Side-chain changes in a nanobody designed against the toxin YoeB

The target is the toxin YoeB from Clostridia, or possibly one domain of it.

Target sequence: MKLEYENPSVEKHFNDFNLMNRKIGKDLTRTTKKRHDQLKAAVNFSIYLSTGLGKPHPLYGNLKGCYWISITGNVRLVVEPDAENLDPASLKKCDSVIIKGVMDYHGQKHEWLIP

Starting nanobody (VHH) sequence: QVQLVESGGGSVQAGGSLRLSCAASGNTFSLYAMGWFRQAPGKEREGVAALSTKSGKTYYADSVKGRFTVSLDNAKNTVYLQMNSLKPEDTALYYCAAGETLSRIRLLAPGNFDYWGQGTQVTVSA

Backbone model:
Amino acid sequence: MKLEYENPSVEKHFNDFNLMNRKIGKDLTRTTKKRHDQLKAAVNFSIYLSTGLGKPHPLYGNLKGCYWISITGNVRLVVEPDAENLDPASLKKCDSVIIKGVMDYHGQKHEWLIP
Amino acid sequence: QVQLVESGGGSVQAGGSLRLSCAASGNTFSLYAMGWFRQAPGKEREGVAALSTKSGKTYYADSVKGRFTVSLDNAKNTVYLQMNSLKPEDTALYYCAAGETLSRIRLLAPGNFDYWGQGTQVTVSA
């Protein structure tokens, strides 16, 4: 799929993995890069979901329309499929995704590690 | 800061065409979305068209699909709106808008845009 980035800070880190390493560490960066490459390789978002890679899960509330994709037990890659809605038919047509960032989901707290 | 200056508004008969321009200046490297909104008297501001400045992907309100085209000249930091087959219902004050995020750009929501021009009037007579 075509990958876009929500803002300059997100794009900067995904275009410079040395910068990402300094911000979140080598282990998180390696898995984040793997998820990024897996999304890039999938022809549409429905195909990515069918792989089960990173146990993709829809989000609700203020992140409605987004998915999280596991990096570690507590750290997630957050993505917005560029689709009308999250119905199966729409996701089969979804050929692009917006990378929103990397989040540390700990209990009831959400912390953006990237941006 | 970013400044947006619209031009190209005017009066035209139904079925006519106009081309709006919006020149962006200032810290334009932070802009990820650009687009056009309009407001008719007594109505809320509504999204018309937008694009990603990074991919060039375009988004249109259903009411303008097939008639309007949004485009970007990156070298000039200028977004255009080509308006064809104009209808009296297209009469409005047209605003250029720019945003620092792509988040939910498909919705064409005013709240996703950080910078606004002063608007240019488009009047379409029957």
């Amino acid at each position: 799929m075509k990958l876009e980035y929500e803002n300059p800070s997100v794009e900067k880190h995904f275009n410079d993995f040395n910068l990402m390493n300094r911000k979140i560490g080598k282990d998180l960066t390696r898995t984040t890069k793997k998820r990024h490459d897996q999304l890039k390789a999938a022809v549409n978002f429905s195909i990515y979901l069918s792989t089960g890679l990173g146990k993709p899960h829809p989000l609700y509330g203020n992140l409605k329309g987004c998915y999280w994709i596991s990096i570690t037990g507590n750290v997630r890659l957050v993505v917005e499929p560029d689709a009308e809605n999250l119905d199966p038919a729409s996701l089969k047509k979804c050929d692009s995704v917006i990378i929103k960032g990397v989040m540390d989901y700990h209990g009831q707290k959400h912390e953006w590690l990237i941006p | 800061q970013v400044q947006l200056v619209e031009s190209g508004g005017g009066s035209v008969q139904a079925g006519g065409s106009l081309r709006l321009s919006c020149a962006a200046s200032g810290n334009t490297f932070s802009l990820y979305a650009m687009g056009w909104f309009r407001q008719a008297p007594g109505k809320e501001r509504e999204g018309v068209a937008a694009l990603s400045t990074k991919s060039g992907k375009t988004y249109y309100a259903d009411s303008v699909k097939g008639r309007f085209t949004v485009s970007l000249d990156n070298a000039k930091n200028t977004v255009y709106l080509q308006m064809n087959s104009l209808k009296p219902e297209d009469t409005a004050l047209y605003y250029c808008a720019a945003g620092e995020t792509l988040s939910r750009i498909r919705l064409l929501a005013p709240g996703n845009f950080d910078y606004w021009g002063q608007g240019t009037q488009v009047t379409v007579s029957a």

The site is largely acidic. It spans the target's strand residues Glu4, Glu80 and Ile98, loop residues Glu6, Asp82 and Asp95, and helical Pro8 and Glu11. Numbering is sequential along each chain, without an antibody scheme. Nothing here is tested at the bench: structures and binding effects alike are computed. Each round changes the best design so far.

1. The CDR3 change p.Ile105Met is predicted to improve binding and is carried forward. Isoleucine makes no lasting contact, whereas methionine lies against target Lys64 and Gly65 and hydrogen-bonds through its backbone to Glu80. Binder Arg104 also gains packing on target Glu80 and Asp82, suggesting that an unbranched side chain helps the loop settle.

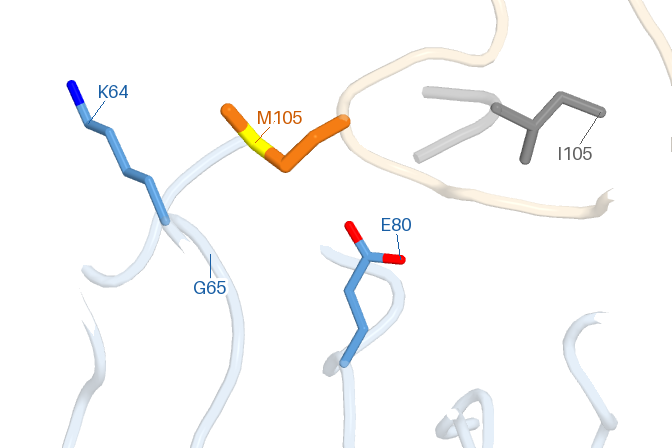
Shown is p.Ile105Met, the old binder overlaid on the new pose, with the old side chain gray, the new orange, and target Lys64, Gly65 and Glu80 blue. Here and below, any dashes link polar atoms that lie close in one sampled model; some don't hold up in repeat predictions, and the text doesn't count them.

2. With p.Tyr32Ala and p.Phe113Met, the nanobody is predicted to bind more weakly, and both are dropped. In CDR1, Tyr32 covers target Tyr5 through Pro8 and hydrogen-bonds to Glu11; alanine only grazes Glu6. That loss is a plausible cause, although binder position 113, which has no steady contact either way, may contribute.

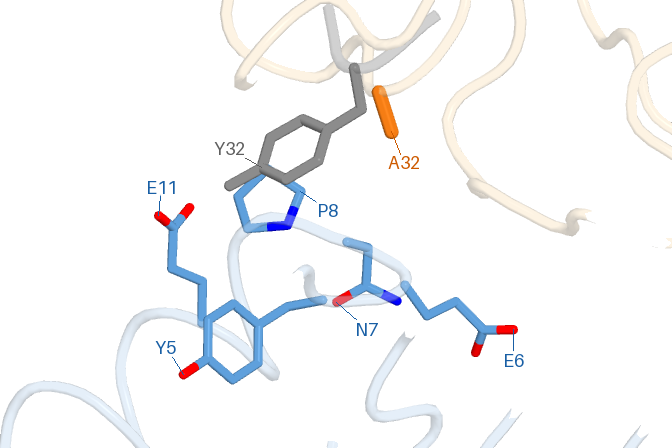
The change p.Tyr32Ala appears beside target Tyr5 to Pro8 and Glu11.

3. Combining p.Ser55Asn in CDR2 with p.Ser103Ile in CDR3 is predicted to impair binding severely. Beforehand, Ser55 hydrogen-bonds to target Glu4 and Ser103 brushes target Glu80. The variant cannot be placed reliably, so contacts cannot show which larger side chain is responsible. Both serines stay.

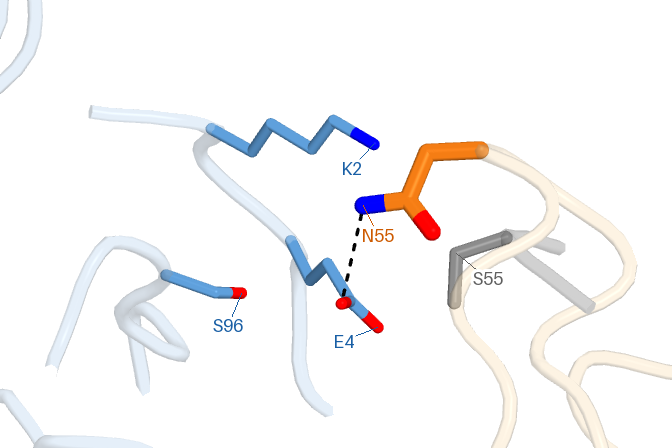
Target Lys2, Glu4 and Ser96 are drawn with p.Ser55Asn.

4. The change p.Tyr32Leu is predicted to diminish binding greatly and is discarded. Of tyrosine's partners on the target, leucine keeps only Asn7, and binder Arg104 loses its salt bridge to target Asp82. Giving up coverage and the Glu11 bond without a substitute probably matters, but size alone does not explain why the alanine variant suffers less.

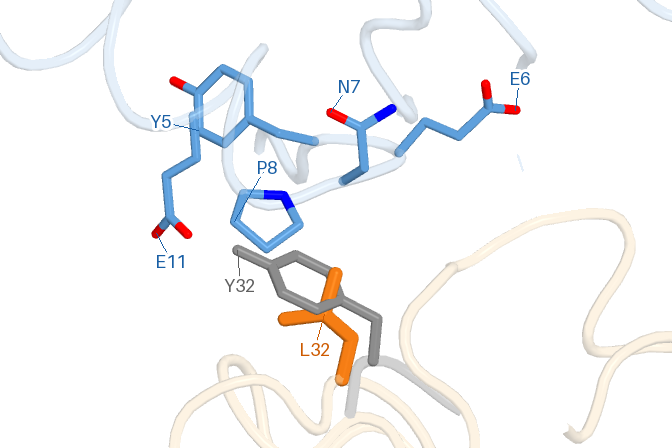
The change p.Tyr32Leu appears beside target Tyr5 to Pro8 and Glu11.

5. A design carrying p.Ser52Asp and p.Leu102Tyr is predicted to bind far more weakly and is set aside. Ser52 in CDR2 hydrogen-bonds to target Glu4, while Leu102 in CDR3 rests on target Glu4, Glu6 and Ile98 and pairs backbones with Glu6. No dependable arrangement emerges for the variant. Aspartate may repel Glu4, tyrosine may be too bulky, or both.

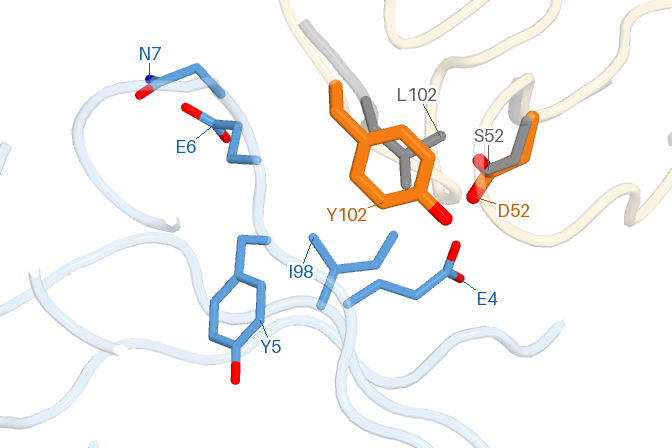
The changes p.Leu102Tyr and p.Ser52Asp are overlaid on the earlier pose, near target Glu4, Glu6 and Ile98.

6. In CDR1, p.Ser30Asp is predicted to boost binding and is kept. Serine scarcely reaches target Pro8, whereas aspartate sits against it. The benefit probably comes from this closer fit, since no salt bridge appears.

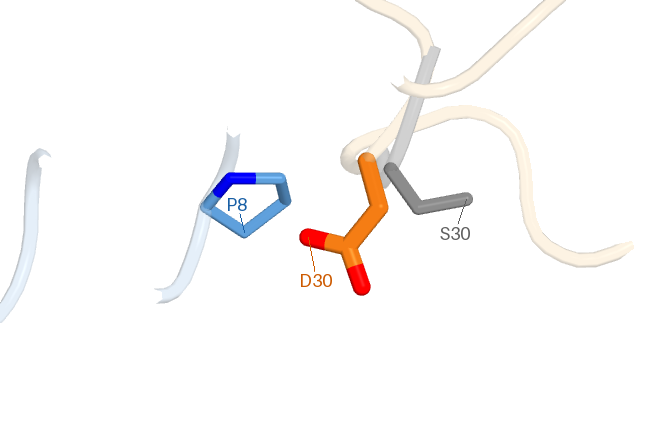
Target Pro8 is drawn with p.Ser30Asp.

7. Together, p.Ser55Arg and p.Tyr59Phe in CDR2 are predicted to impair binding sharply, and neither is retained. Arginine forms salt bridges with target Asp82 and Asp95 but forfeits serine's hydrogen bond to Glu4. Phenylalanine still touches target Asp82 but lacks the hydroxyl that bonds to it. The new charge pairs apparently cannot compensate, though the two changes cannot be separated.

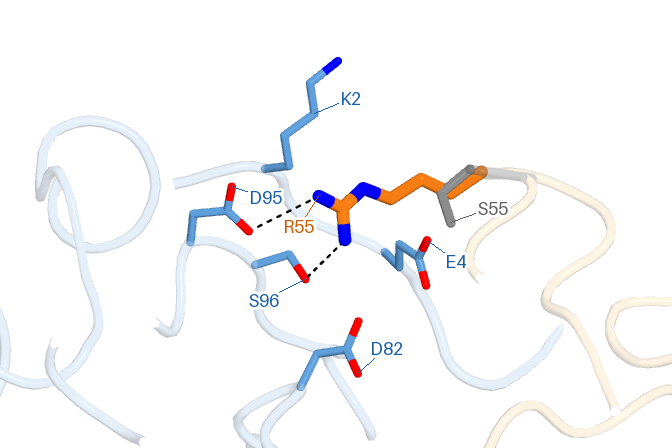
The change p.Ser55Arg appears among target Glu4, Asp82, Asp95 and Ser96.

8. With p.Ser103Ala, the nanobody is predicted to bind much more weakly, so serine remains. Serine only skims target Glu80. Alanine gains packing on target Glu6, but binder Thr101 and Arg104 lose theirs on target Glu6 and Glu80, respectively. The hydroxyl may help shape CDR3 for its neighbours.

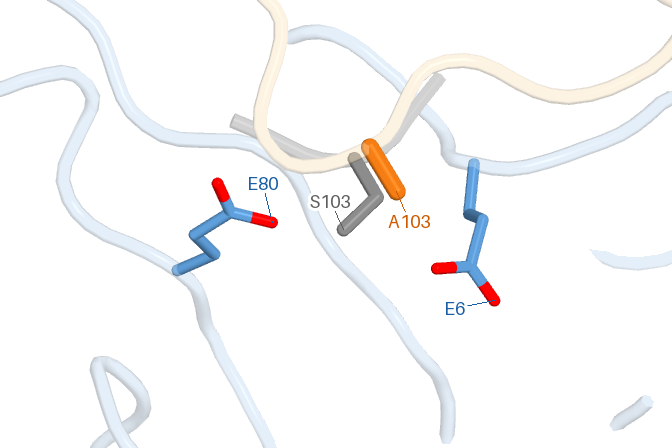
Target Glu6 and Glu80 are drawn with p.Ser103Ala.

9. The CDR2 change p.Lys54Asn is predicted to diminish binding steeply and is rejected. Lysine makes only glancing contact with target Glu4 and Glu11, yet the variant has no trustworthy placement. A positive charge near these carboxylates may matter even without a close pairing.

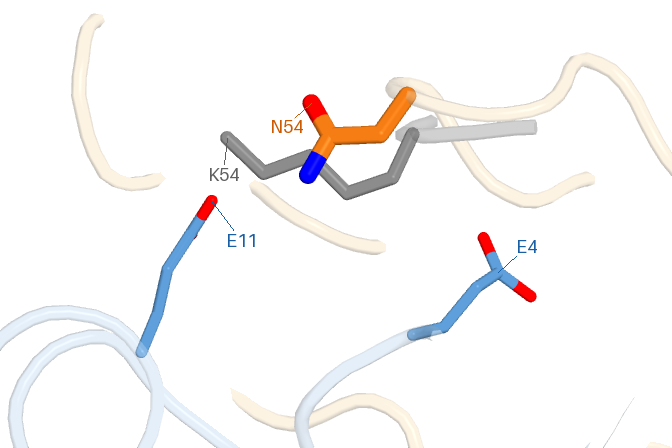
The change p.Lys54Asn appears with target Glu4 and Glu11.

10. At the same position, p.Lys54Thr is predicted to impair binding severely, and lysine again stays. This variant cannot be positioned with confidence either. Two differently shaped neutral residues faring alike points to the lost attraction to target Glu4 and Glu11.

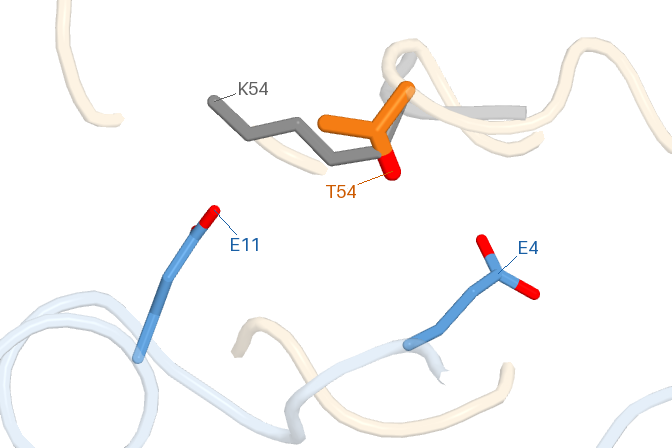
The change p.Lys54Thr is overlaid on the earlier pose, near target Glu4 and Glu11.

11. The design with p.Tyr32Met and p.Lys57Arg is predicted to bind more tightly and becomes the best design so far. Methionine keeps contact with target Asn7 and Pro8 but releases Tyr5 and Glu11, and the latter now forms a salt bridge with binder Lys54. In CDR2, Arg57 preserves the bridges to target Asp82 and Asp95, and packs against Ser96 where lysine hydrogen-bonds. The new Glu11 pairing may offset the loss of tyrosine, but neither change can be credited alone.

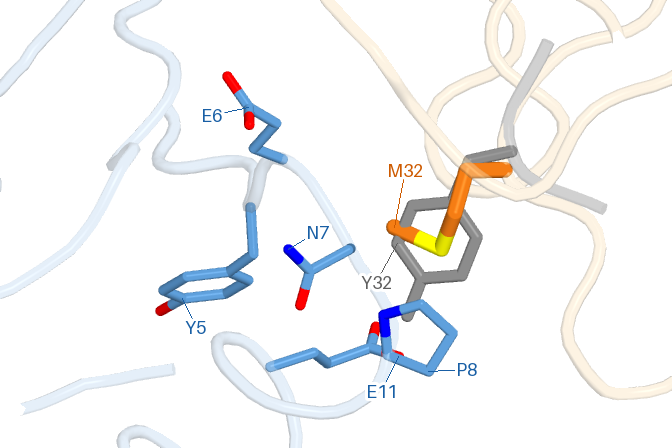
Target Tyr5 to Pro8 and Glu11 are drawn with p.Tyr32Met.

12. In CDR3, p.Ser103Thr is predicted to diminish binding and is not adopted. Threonine presses on target Glu6, which serine merely brushes. The penalty is milder than alanine's, consistent with a position that prefers a hydroxyl and little bulk.

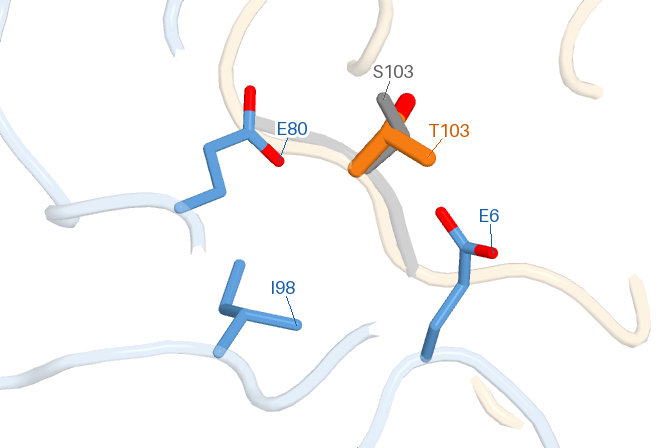
The change p.Ser103Thr appears with target Glu6, Glu80 and Ile98.

13. Pairing p.Phe29Ser in CDR1 with p.Glu100Pro in CDR3 is predicted to improve binding, and both carry forward. The contacts offer no explanation: before and after, binder position 29 has no steady partner and position 100 lightly touches target Glu6, Asn7 and Pro8. Stiffening the loop or removing a negative charge could help.

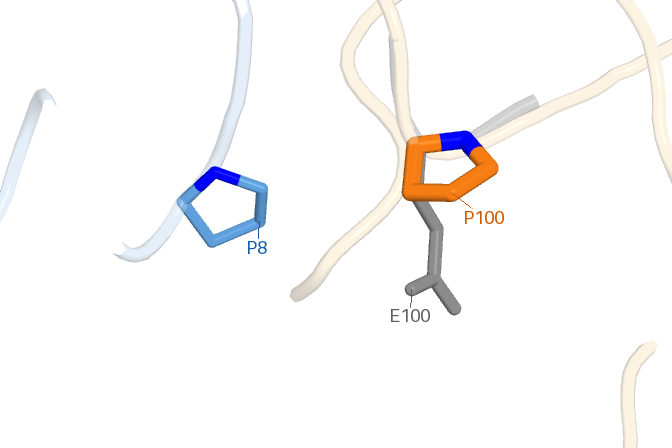
Target Pro8 is drawn with p.Glu100Pro.

14. The changes p.Lys54Arg and p.Leu107Ile are predicted to boost binding and are both kept. Arginine maintains the salt bridge to target Glu11 and adds packing against it, perhaps through its broad guanidinium group. Position 107 in CDR3 makes no persistent contact with either side chain, although an indirect contribution remains possible.

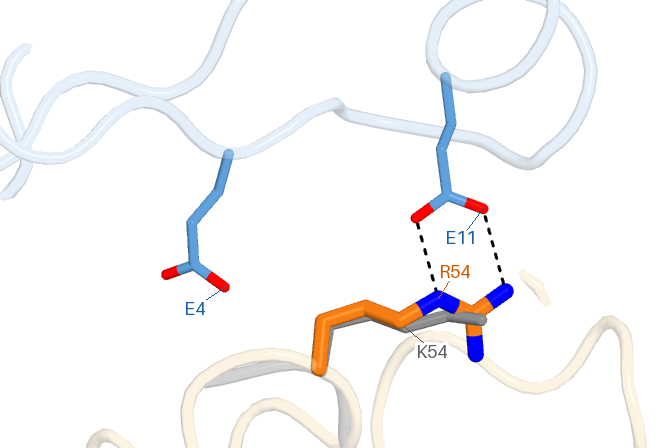
The change p.Lys54Arg appears with target Glu4 and Glu11.

15. With p.Ser52Pro and p.Arg104Ser, the nanobody is predicted to bind far more weakly, and the pair is dropped. Proline lacks serine's hydrogen bond to target Glu4, and binder Ser55 loses its hold there too. Ser104 keeps the backbone bond to target Glu80 but replaces arginine's Asp82 salt bridge with a hydrogen bond. Either loss could account for the result.

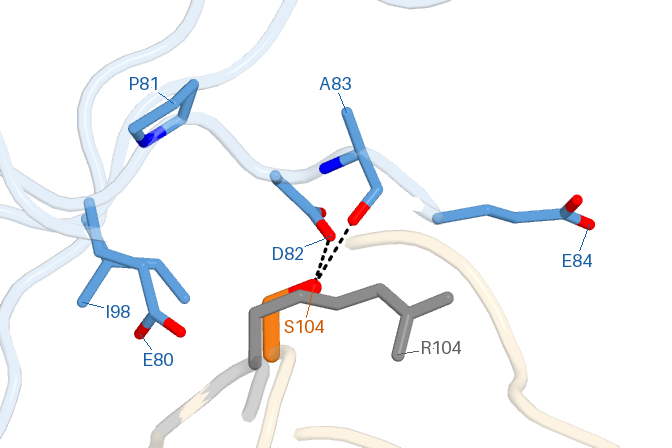
Target Glu80 to Glu84 and Ile98 are drawn with p.Arg104Ser.

16. Combining p.Arg57Lys with p.Met105Ala is predicted to leave binding essentially unchanged, so the best design so far stands. Lysine gives up the bridge to target Asp95 but engages Asp82 more closely. Alanine loses contact with target Gly65 yet keeps the backbone bond to Glu80, which may matter more than methionine's length, unless the two changes offset each other.

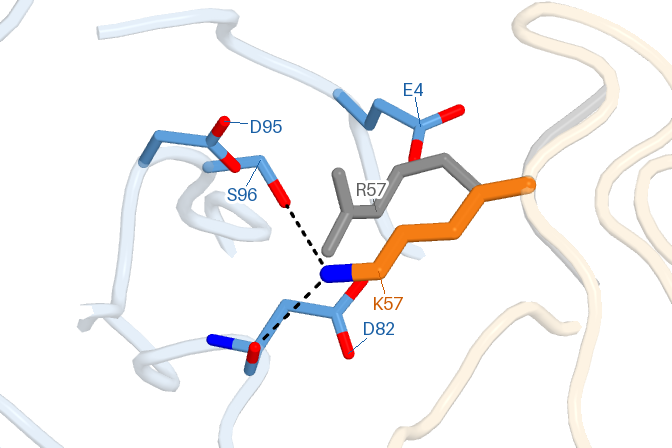
The change p.Arg57Lys appears among target Glu4, Asp82, Asp95 and Ser96.

The overall best design comes from round 14 and is predicted to bind far more tightly than the start, with a confidently modelled interface. It carries p.Phe29Ser, p.Ser30Asp, p.Tyr32Met, p.Lys54Arg, p.Lys57Arg, p.Glu100Pro, p.Ile105Met and p.Leu107Ile.

Final sequence: QVQLVESGGGSVQAGGSLRLSCAASGNTSDLMAMGWFRQAPGKEREGVAALSTRSGRTYYADSVKGRFTVSLDNAKNTVYLQMNSLKPEDTALYYCAAGPTLSRMRILAPGNFDYWGQGTQVTVSA

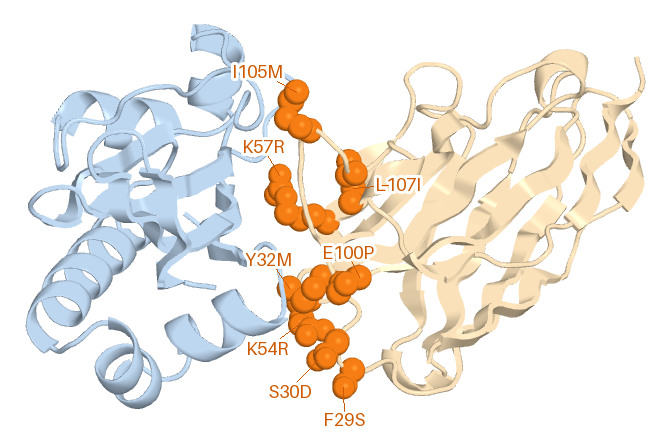
The final complex has the target in pale blue, the binder in pale orange, and side chains that differ from the start as orange spheres.

The predictions favor a binder that meets this acidic surface with well-placed positive charges: arginine at 54 for target Glu11, arginine or lysine at 57 for target Asp82 and Asp95, and arginine at 104 for target Asp82. They also favor keeping the hydroxyls of binder Ser52 and Ser55 against target Glu4, and that of binder Tyr59 against target Asp82.

In CDR3, the preferred pattern is leucine at 102 over target Ile98, serine at 103 and an unbranched residue at 105, with backbone bonds to target Glu6 and Glu80. Binder Asp30, Met32 and Pro100 gather around target Pro8. The predictions argue against a neutral residue at binder position 54, leucine at 32 and replacing Ser103. Less certainly, since the evidence comes from paired changes, they discourage disturbing the serines that hold target Glu4, even to add salt bridges.